Researcher: What surface does the binder cover on this CCA-adding enzyme C-terminal domain-containing protein from Persephonella sp.?

Target: MWKREKLTDKDKNFFWYKNKDIAVYIFIFSLGKLCSLFNGNCYNSTVKEGMLKNNSKSEIERLKKFIVYLQRYYFDVYKNEIVETPLLNGKEIMEILNLSSGRKIGEIKSKLLEYQISGLIKSKEEAIRFIRSFNIEKSD

Starting binder: GPEERRRALLEFLKAVVRHRAAQVRPASLAYSPGDRAELEALADGMDEIVKEEEPSQAKRDDLGRILIRILEVLDFPPQ

Structure prediction before any mutation:
């Protein structure tokens, strides 16, 4: 249900990680669809401005607030804090953990990136501590 | 393709913004002298971005700022 008002920071971070290049278009499309559903499209609203039902006005207002909330989170938090590229490459992981190449390196790298996007790891030092302190068999 | 879809969505939003600006008339009791000009300026800014096949991240960020301004400050679409 698109009306979920209390997303976790993790949810917001993964939204932006996956959709940064198209998010504004997703927001515009959602507004256009909602306005069309309740009262025709928004750019033709002069004729229908006074005909909006209280429920449709409430739904449009919720969507507007949600878009602003999510877009402000991008500027205030995501853009400034989230590291979108792996802080350690496969060679570095192998050297730090004294492992040979293989599927385990890929799994560790993927888990590291997950924690970076979640906002839990922001520096190379934190990334190193994470993979060293992390028992791969128990970290799942 | 995806560029054409993005352009179509921006043209839609621009049309919505310009239509709203036209509703803000001097004779209206709710008329604000600056609102029409600001809506038109936002639409003009979108025109620059729409012309690009692949807008930069800085331009996409500008679109995000424009959207916040339209929705939160200028109350569009109106309640």
């Amino acid at each position: 249900m698109w009306k979920r008002e209390k997303l976790t920071d993790k949810d917001k971070n993964f939204f932006w990680y996956k959709n940064k290049d198209i998010a504004v278009y997703i927001f515009i499309f959602s507004l256009g669809k909602l306005c069309s559903l309740f009262n025709g499209n928004c750019y033709n609203s002069t004729v229908k401005e006074g005909m909006l039902k209280n429920n449709s006005k409430s739904e449009i207002e919720r969507l507007k607030k949600f878009i602003v909330y999510l877009q402000r989170y991008y500027f205030d938090v995501y853009k400034n804090e989230i590291v979108e590229t792996p802080l350690l490459n496969g060679k570095e992981i192998m050297e730090i953990l004294n492992l040979s190449s293989g599927r385990k390196i890929g799994e560790i790298k993927s888990k590291l990136l997950e924690y970076q996007i979640s906002g839990l790891i922001k520096s190379k030092e934190e990334a190193i501590r994470f993979i060293r302190s992390f028992n791969i068999e128990k970290s799942d | 393709g995806p560029e054409e879809r993005r352009r179509a969505l921006l043209e839609f939003l621009k049309a919505v913004v310009r239509h709203r600006a036209a509703q803000v008339r001097p004779a209206s009791l709710a008329y604000s002298p600056g609102d029409r000009a600001e809506l038109e300026a936002l639409a003009d800014g979108m025109d620059e971005i729409v012309k690009e096949e692949e807008p930069s991240q800085a331009k996409r960020d500008d679109l995000g700022r424009i959207l916040i301004r339209i929705l939160e400050v200028l109350d569009f679409p109106p309640q």

Modeller: It covers a largely helical face, with the target's hydrophobic Y25, I28, F29, L31 and F75 bordered by charged residues such as D21, K64 and K79. The 79-residue minibinder meets it mainly through helices 1 and 3. All structures and binding effects here are computed, not measured.

Researcher: What happens with D to W at binder position 61, in helix 3, plus Q to H at the terminal position 79?

Modeller: Computed binding goes down sharply. Binder D61 hydrogen-bonds to target Y74, rests against F75 and forms a salt bridge with target K79, while binder Q79 only grazes the surface. Losing the aspartate is the likelier cause, but the variant cannot be placed reliably.

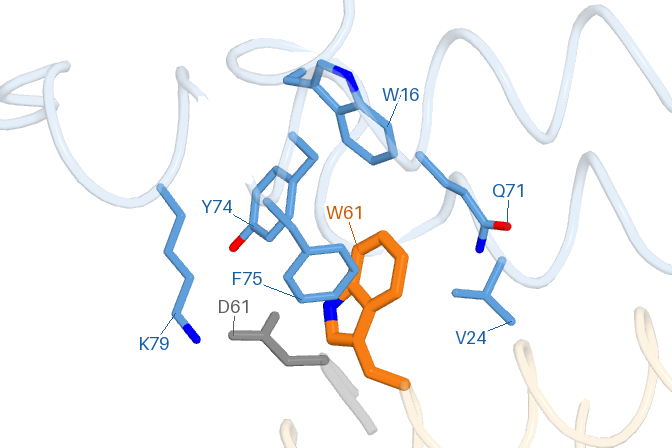
D to W at 61 near target Y74, F75 and K79, with the old side chain gray, the new orange and target residues blue. The close-ups each come from a single predicted structure, whose polar contacts are dashed; the text counts only contacts that most of the models share.

Researcher: And V to A at position 16, in helix 1, with Q to N at 57, in helix 3?

Modeller: The pair is predicted to be harmless, with no gain. The smaller side chains give up contacts with target Y43, K20 and Y74. Binder R60 gains a salt bridge to target D21, which may compensate. The parent sequence, the best so far, stays.

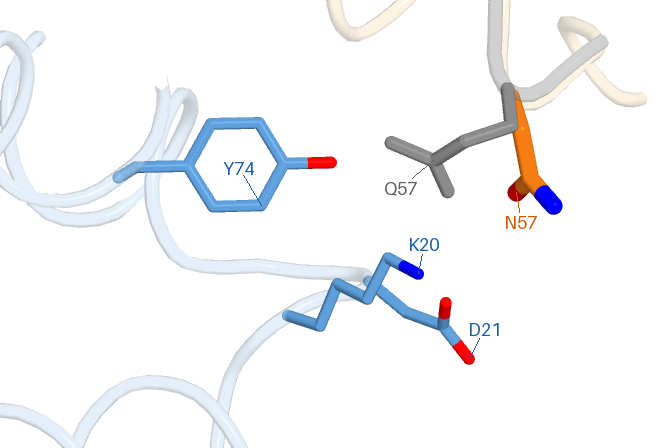
Q to N at 57, with target K20, D21 and Y74.

Researcher: What about L to G at position 13 and L to K at 63?

Modeller: This design is predicted to be very harmful. The leucines, from helices 1 and 3, cover target I28 and V24 respectively, and no dependable arrangement emerges without them. Glycine removes a side chain and lysine brings charge to a greasy patch; either could be responsible.

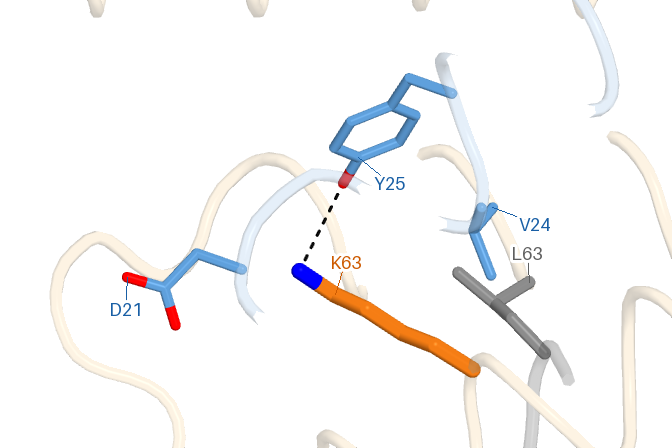
L to K at 63, with target D21, V24 and Y25.

Researcher: Does S to E at loop position 32 matter?

Modeller: Computed binding holds level. Neither side chain keeps in touch with the target, which probably explains why the charge is tolerated. The serine stays.

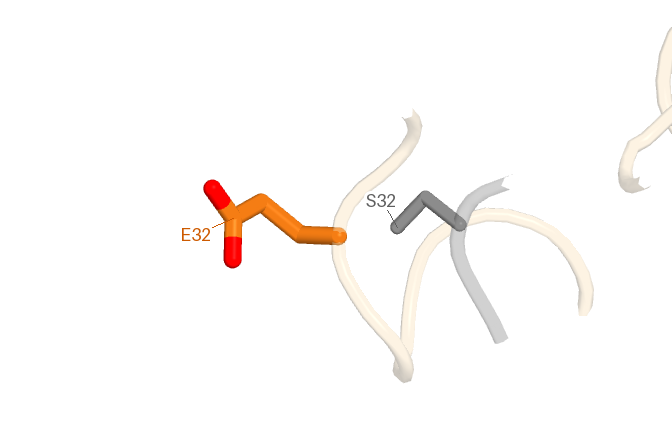
S to E at 32, with no target residue near enough to draw.

Researcher: How about S to A at position 28, in helix 1, and P to L at 78, in the tail?

Modeller: Computed binding goes up greatly, and this becomes the parent sequence. Binder position 28 stays off the target, and L78 merely brushes target L31. However, the binder resettles: its F12 gains target F29, and its L13 trades target I28 for Y25 and F29. That new fit may be the benefit, but neither change can be credited alone.

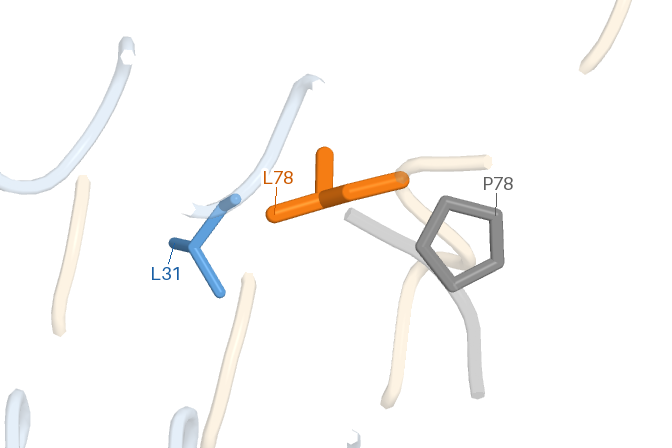
P to L at 78 beside target L31, with the old binder overlaid on the new pose.

Researcher: What does D to Q at position 61 do by itself?

Modeller: It is predicted to be severely harmful, leaving the binder's placement uncertain. Glutamine can still hydrogen-bond, but it is longer and neutral. This suggests that the pocket by target Y74 and K79 depends on aspartate's charge, its short reach, or both.

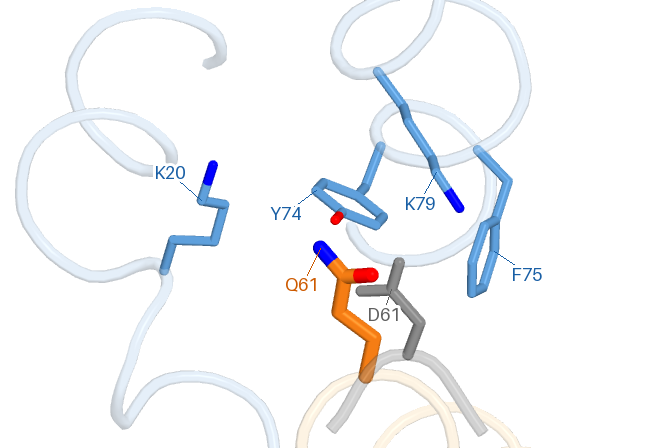
D to Q at 61, overlaid on the earlier pose, with target K20, Y74, F75 and K79.

Researcher: And R to D at position 60 with I to A at 68, both in helix 3?

Modeller: Computed binding falls steeply. Binder R60 lies against target D21 and Y25, and binder I68 against target Q71, R72 and F75. An acid beside D21 could repel it, and alanine could leave a gap, but there is no trustworthy structure to check.

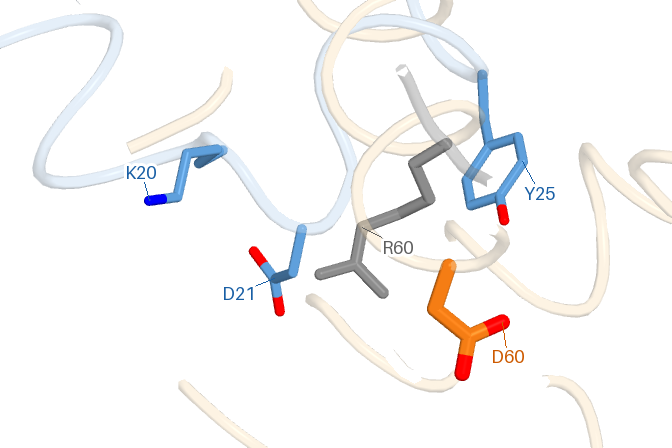
R to D at 60, overlaid on the earlier pose, with target K20, D21 and Y25.

Researcher: Suppose the only change is R to P at position 60?

Modeller: That is predicted to be very harmful. Position 60 lets go of the target and the binder moves, with its L63 losing target Y25 and I28, and its L67 losing I28. Proline may distort helix 3 as well as removing the arginine's contacts.

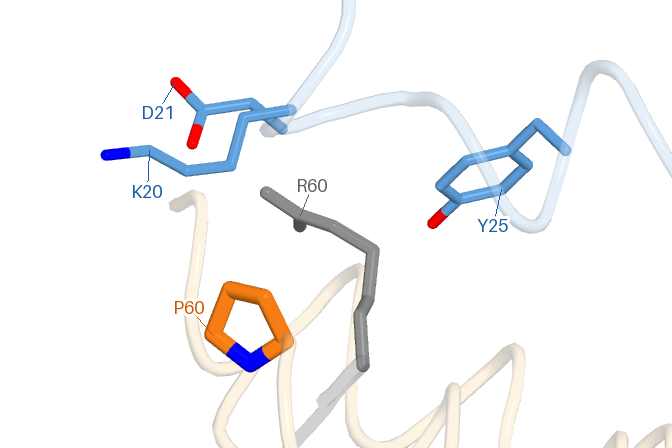
R to P at 60, with target K20, D21 and Y25.

Researcher: What about F to I at position 12, in helix 1, with D to F at 61?

Modeller: Computed binding drops a long way, and no reliable complex emerges. Binder F12 had met target F29, and phenylalanine at 61 cannot reproduce the polar bonds to target Y74 and K79. Given the glutamine result, position 61 could explain this without any contribution from 12.

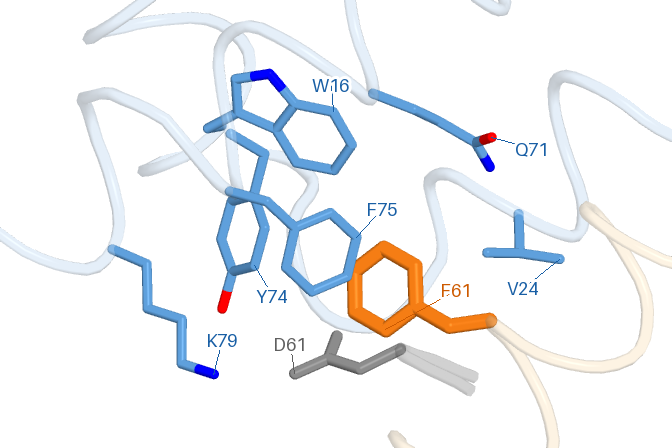
D to F at 61, with target Y74, F75 and K79.

Researcher: How do L to W at position 10 and L to M at 13 fare in helix 1?

Modeller: Together they are predicted to be harmful, though less drastically. Both still touch target Y25, but position 13 loses target F29, and binder V17 loses target I28. The bulky tryptophan may nudge the helix away, although its effect is not isolated.

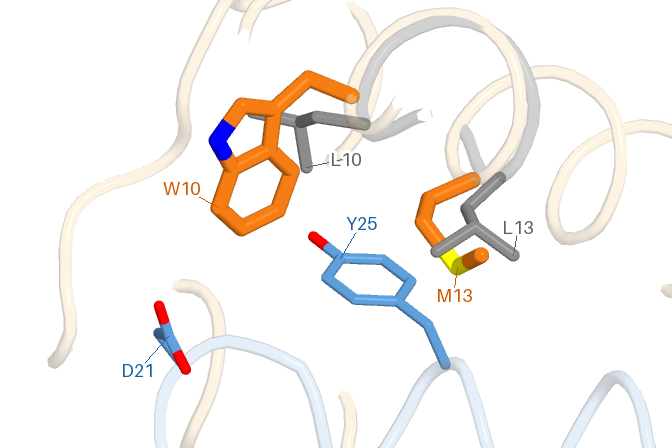
L to W at 10 and L to M at 13 near target D21 and Y25, with the old binder overlaid on the new pose.

Researcher: And R to F at position 20, further along that helix?

Modeller: The change is predicted to be helpful, and it enters the parent sequence. The arginine touches target I28, whereas phenylalanine reaches both I28 and L31. An uncharged ring plausibly suits that hydrophobic patch better. The binder also shifts, bringing its V16 to target I28, Q23 to target Y43 and F76 to target I60, while its L13 leaves target F29.

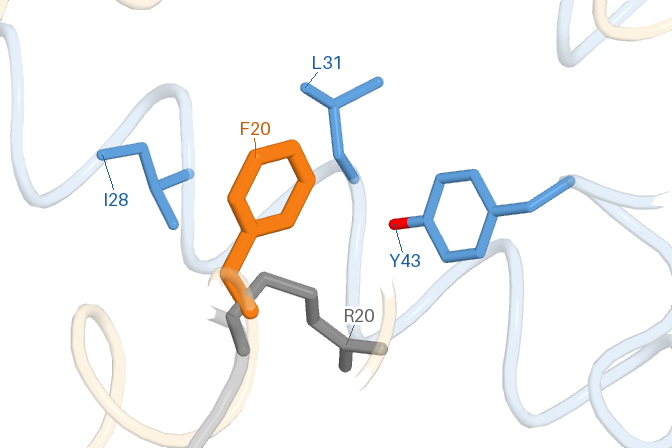
R to F at 20 near target I28, L31 and Y43, with the old binder overlaid on the new pose.

Researcher: What follows from V to F at position 16?

Modeller: Computed binding is essentially unchanged, so valine stays. The ring keeps target F29 but swaps I28 for G32, while binder V17 picks up target I28. Contacts seem to be redistributed without net benefit.

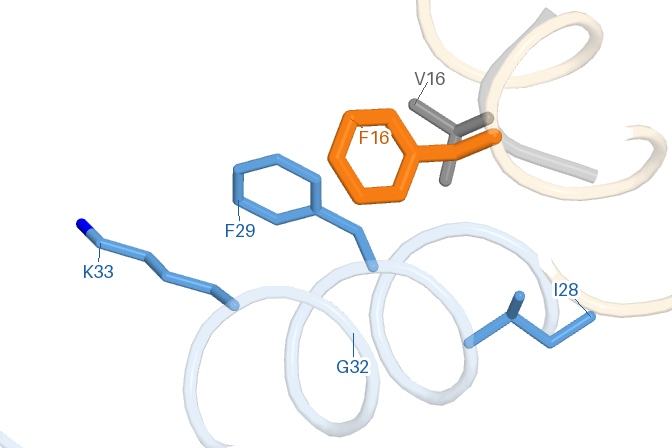
V to F at 16, with target I28, F29, G32 and K33.

Researcher: In the tail, what about F to R at position 76 and L to P at 78?

Modeller: They are predicted to be harmless, but are not adopted. Binder F76 had nestled against target L31, C42 and I60, and L78 had skimmed target S45. Neither replacement holds the target, so those contacts appear dispensable in this parent sequence.

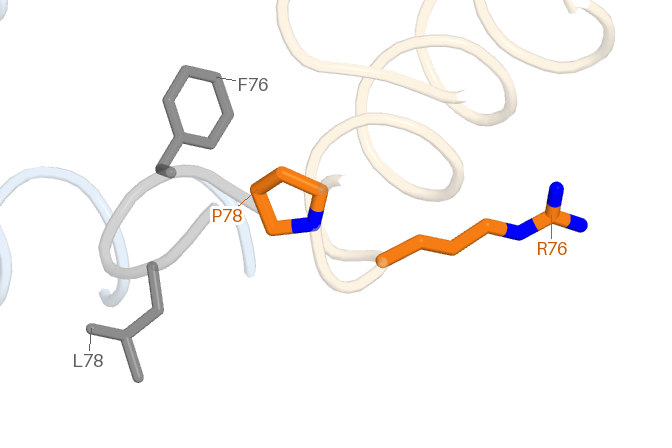
F to R at 76 and L to P at 78, with the old binder overlaid on the new pose and no target residue near enough to draw.

Researcher: And L to V at position 13?

Modeller: Computed binding stays about where it is. Valine still reaches target Y25, so a smaller hydrophobic side chain seems sufficient. The parent sequence keeps its leucine.

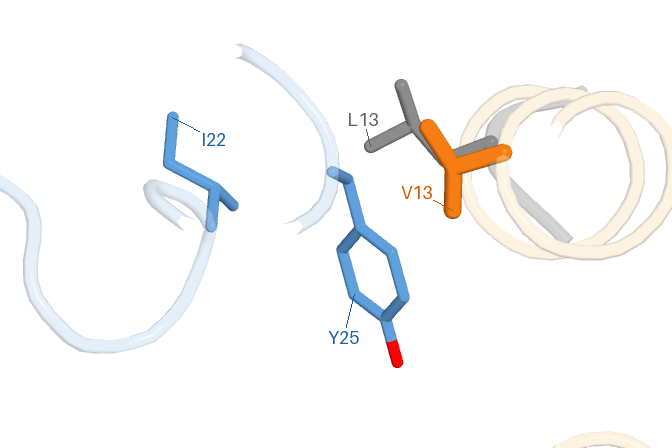
L to V at 13, with target I22 and Y25.

Researcher: What does E to Y at position 72, in helix 3, do?

Modeller: It is predicted to be harmless, and is not kept. The salt bridge to target R72 disappears, and tyrosine finds no lasting partner. Binder D75 gains a bridge to target K64, possibly offsetting the loss.

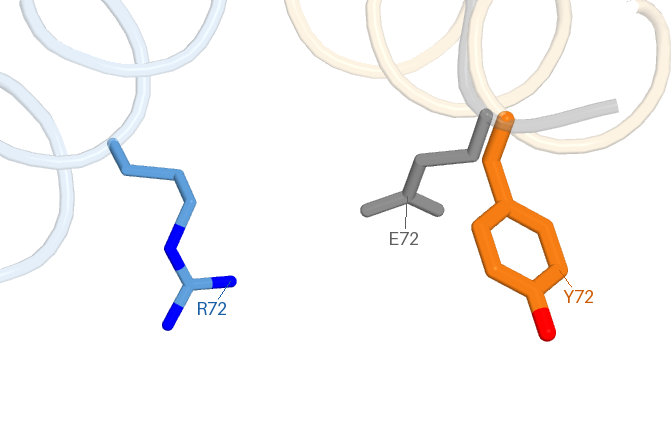
E to Y at 72, with target R72.

Researcher: How about R to Y at position 60 together with D to Y at 61?

Modeller: Computed binding goes down heavily. Binder Y60 makes extensive backbone hydrogen bonds along target K20 to V24, and Y61 retains the bond to target Y74. However, position 61 loses target F75 and the K79 salt bridge. That loss may outweigh the added contacts, though the changes are not separated.

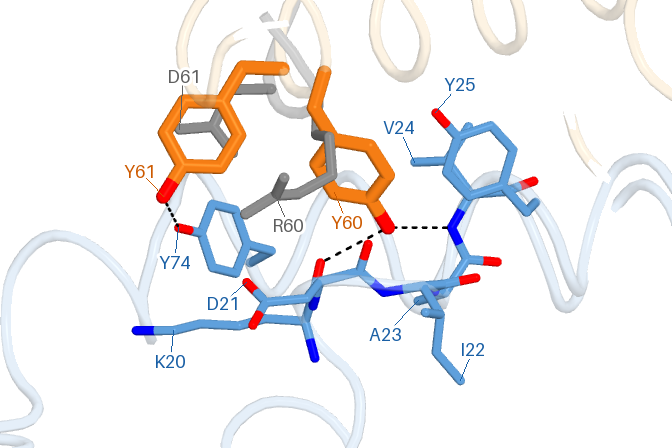
R to Y at 60 and D to Y at 61, with target K20 through Y25 and Y74.

Researcher: And I to R at position 66, in helix 3, with F to R at 76?

Modeller: Computed binding hardly moves, and the parent sequence stands. Position 66 stays off the target either way. Binder R76 exchanges the ring's hydrophobic contacts for a backbone hydrogen bond with target S45, again suggesting an adaptable tail.

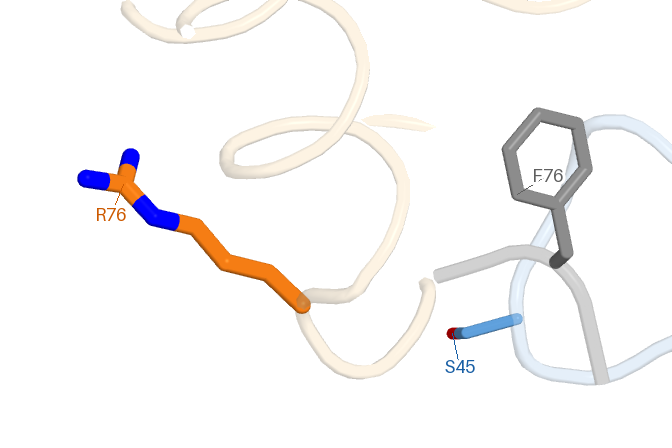
F to R at 76 beside target S45, with the old binder overlaid on the new pose.

Researcher: What about E to A at position 72 and Q to F at 79?

Modeller: This pair is predicted to be harmless, without improving on the parent sequence. Alanine drops the bridge to target R72, while binder F79 settles against target C42 and Y43. The effects may cancel, or both may be small.

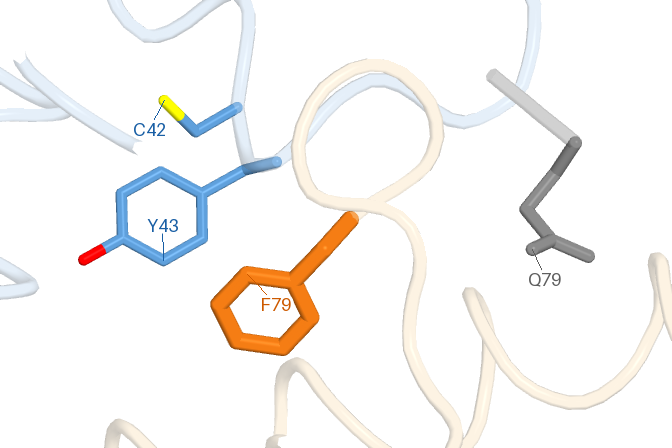
Q to F at 79 near target C42 and Y43, with the old binder overlaid on the new pose.

Researcher: And L to I at position 71, in helix 3, with P to A at 77, in the tail?

Modeller: Computed binding is much the same, so neither is retained. Isoleucine preserves the packing against target L31, K64, I67 and V68, probably the essential role here. A backbone hydrogen bond with target K64 and the proline's contact with target K57 go at little apparent cost.

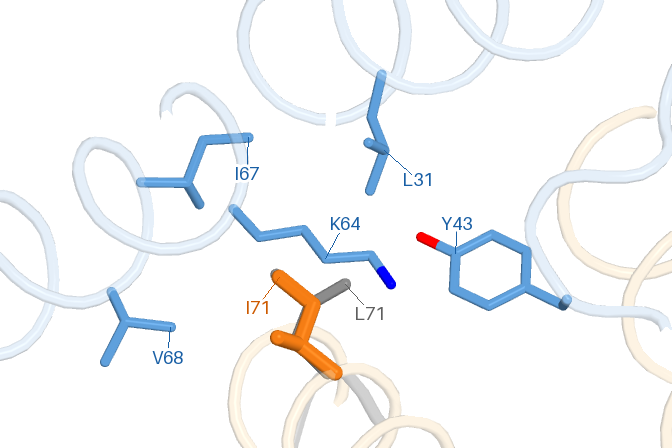
L to I at 71, with target L31, Y43, K64, I67 and V68.

Researcher: Which design comes out best overall?

Modeller: The one carrying S to A at 28, P to L at 78 and R to F at 20. Its predicted binding is far better than at the start, and its interface is modelled with confidence.

Final binder: GPEERRRALLEFLKAVVRHFAAQVRPAALAYSPGDRAELEALADGMDEIVKEEEPSQAKRDDLGRILIRILEVLDFPLQ

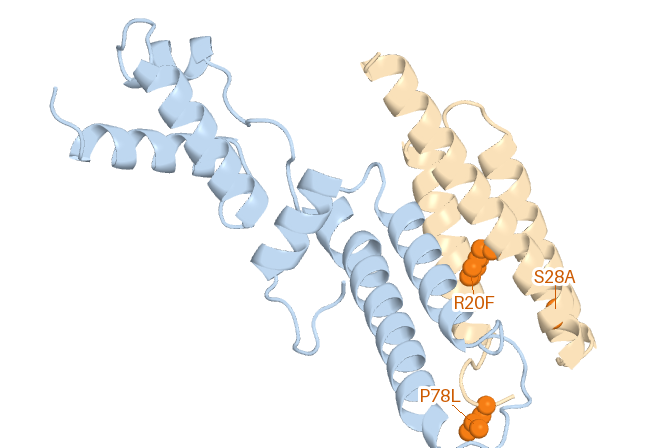
The final complex, with the target pale blue, the binder pale orange and side chains that differ from the start as orange spheres.

Researcher: So what does this target want from a binder?

Modeller: The predictions favor aspartate at binder position 61, facing target Y74 and K79, and phenylalanine at 20, over target I28 and L31. Arginine at 60 suits target D21 and Y25, though only proline is tried there alone. Hydrophobic side chains at binder positions 10, 12, 13, 16, 63, 67, 68 and 71 cover much of the remaining face, with some latitude at 13, 16 and 71, but their individual importance is less certain. Binder positions 32, 66, 72 and 76 appear permissive.

The predictions argue against replacing D61, putting proline at 60, pairing glycine at 13 with lysine at 63, or pairing tryptophan at 10 with methionine at 13. Extra contacts alone do not guarantee better computed binding.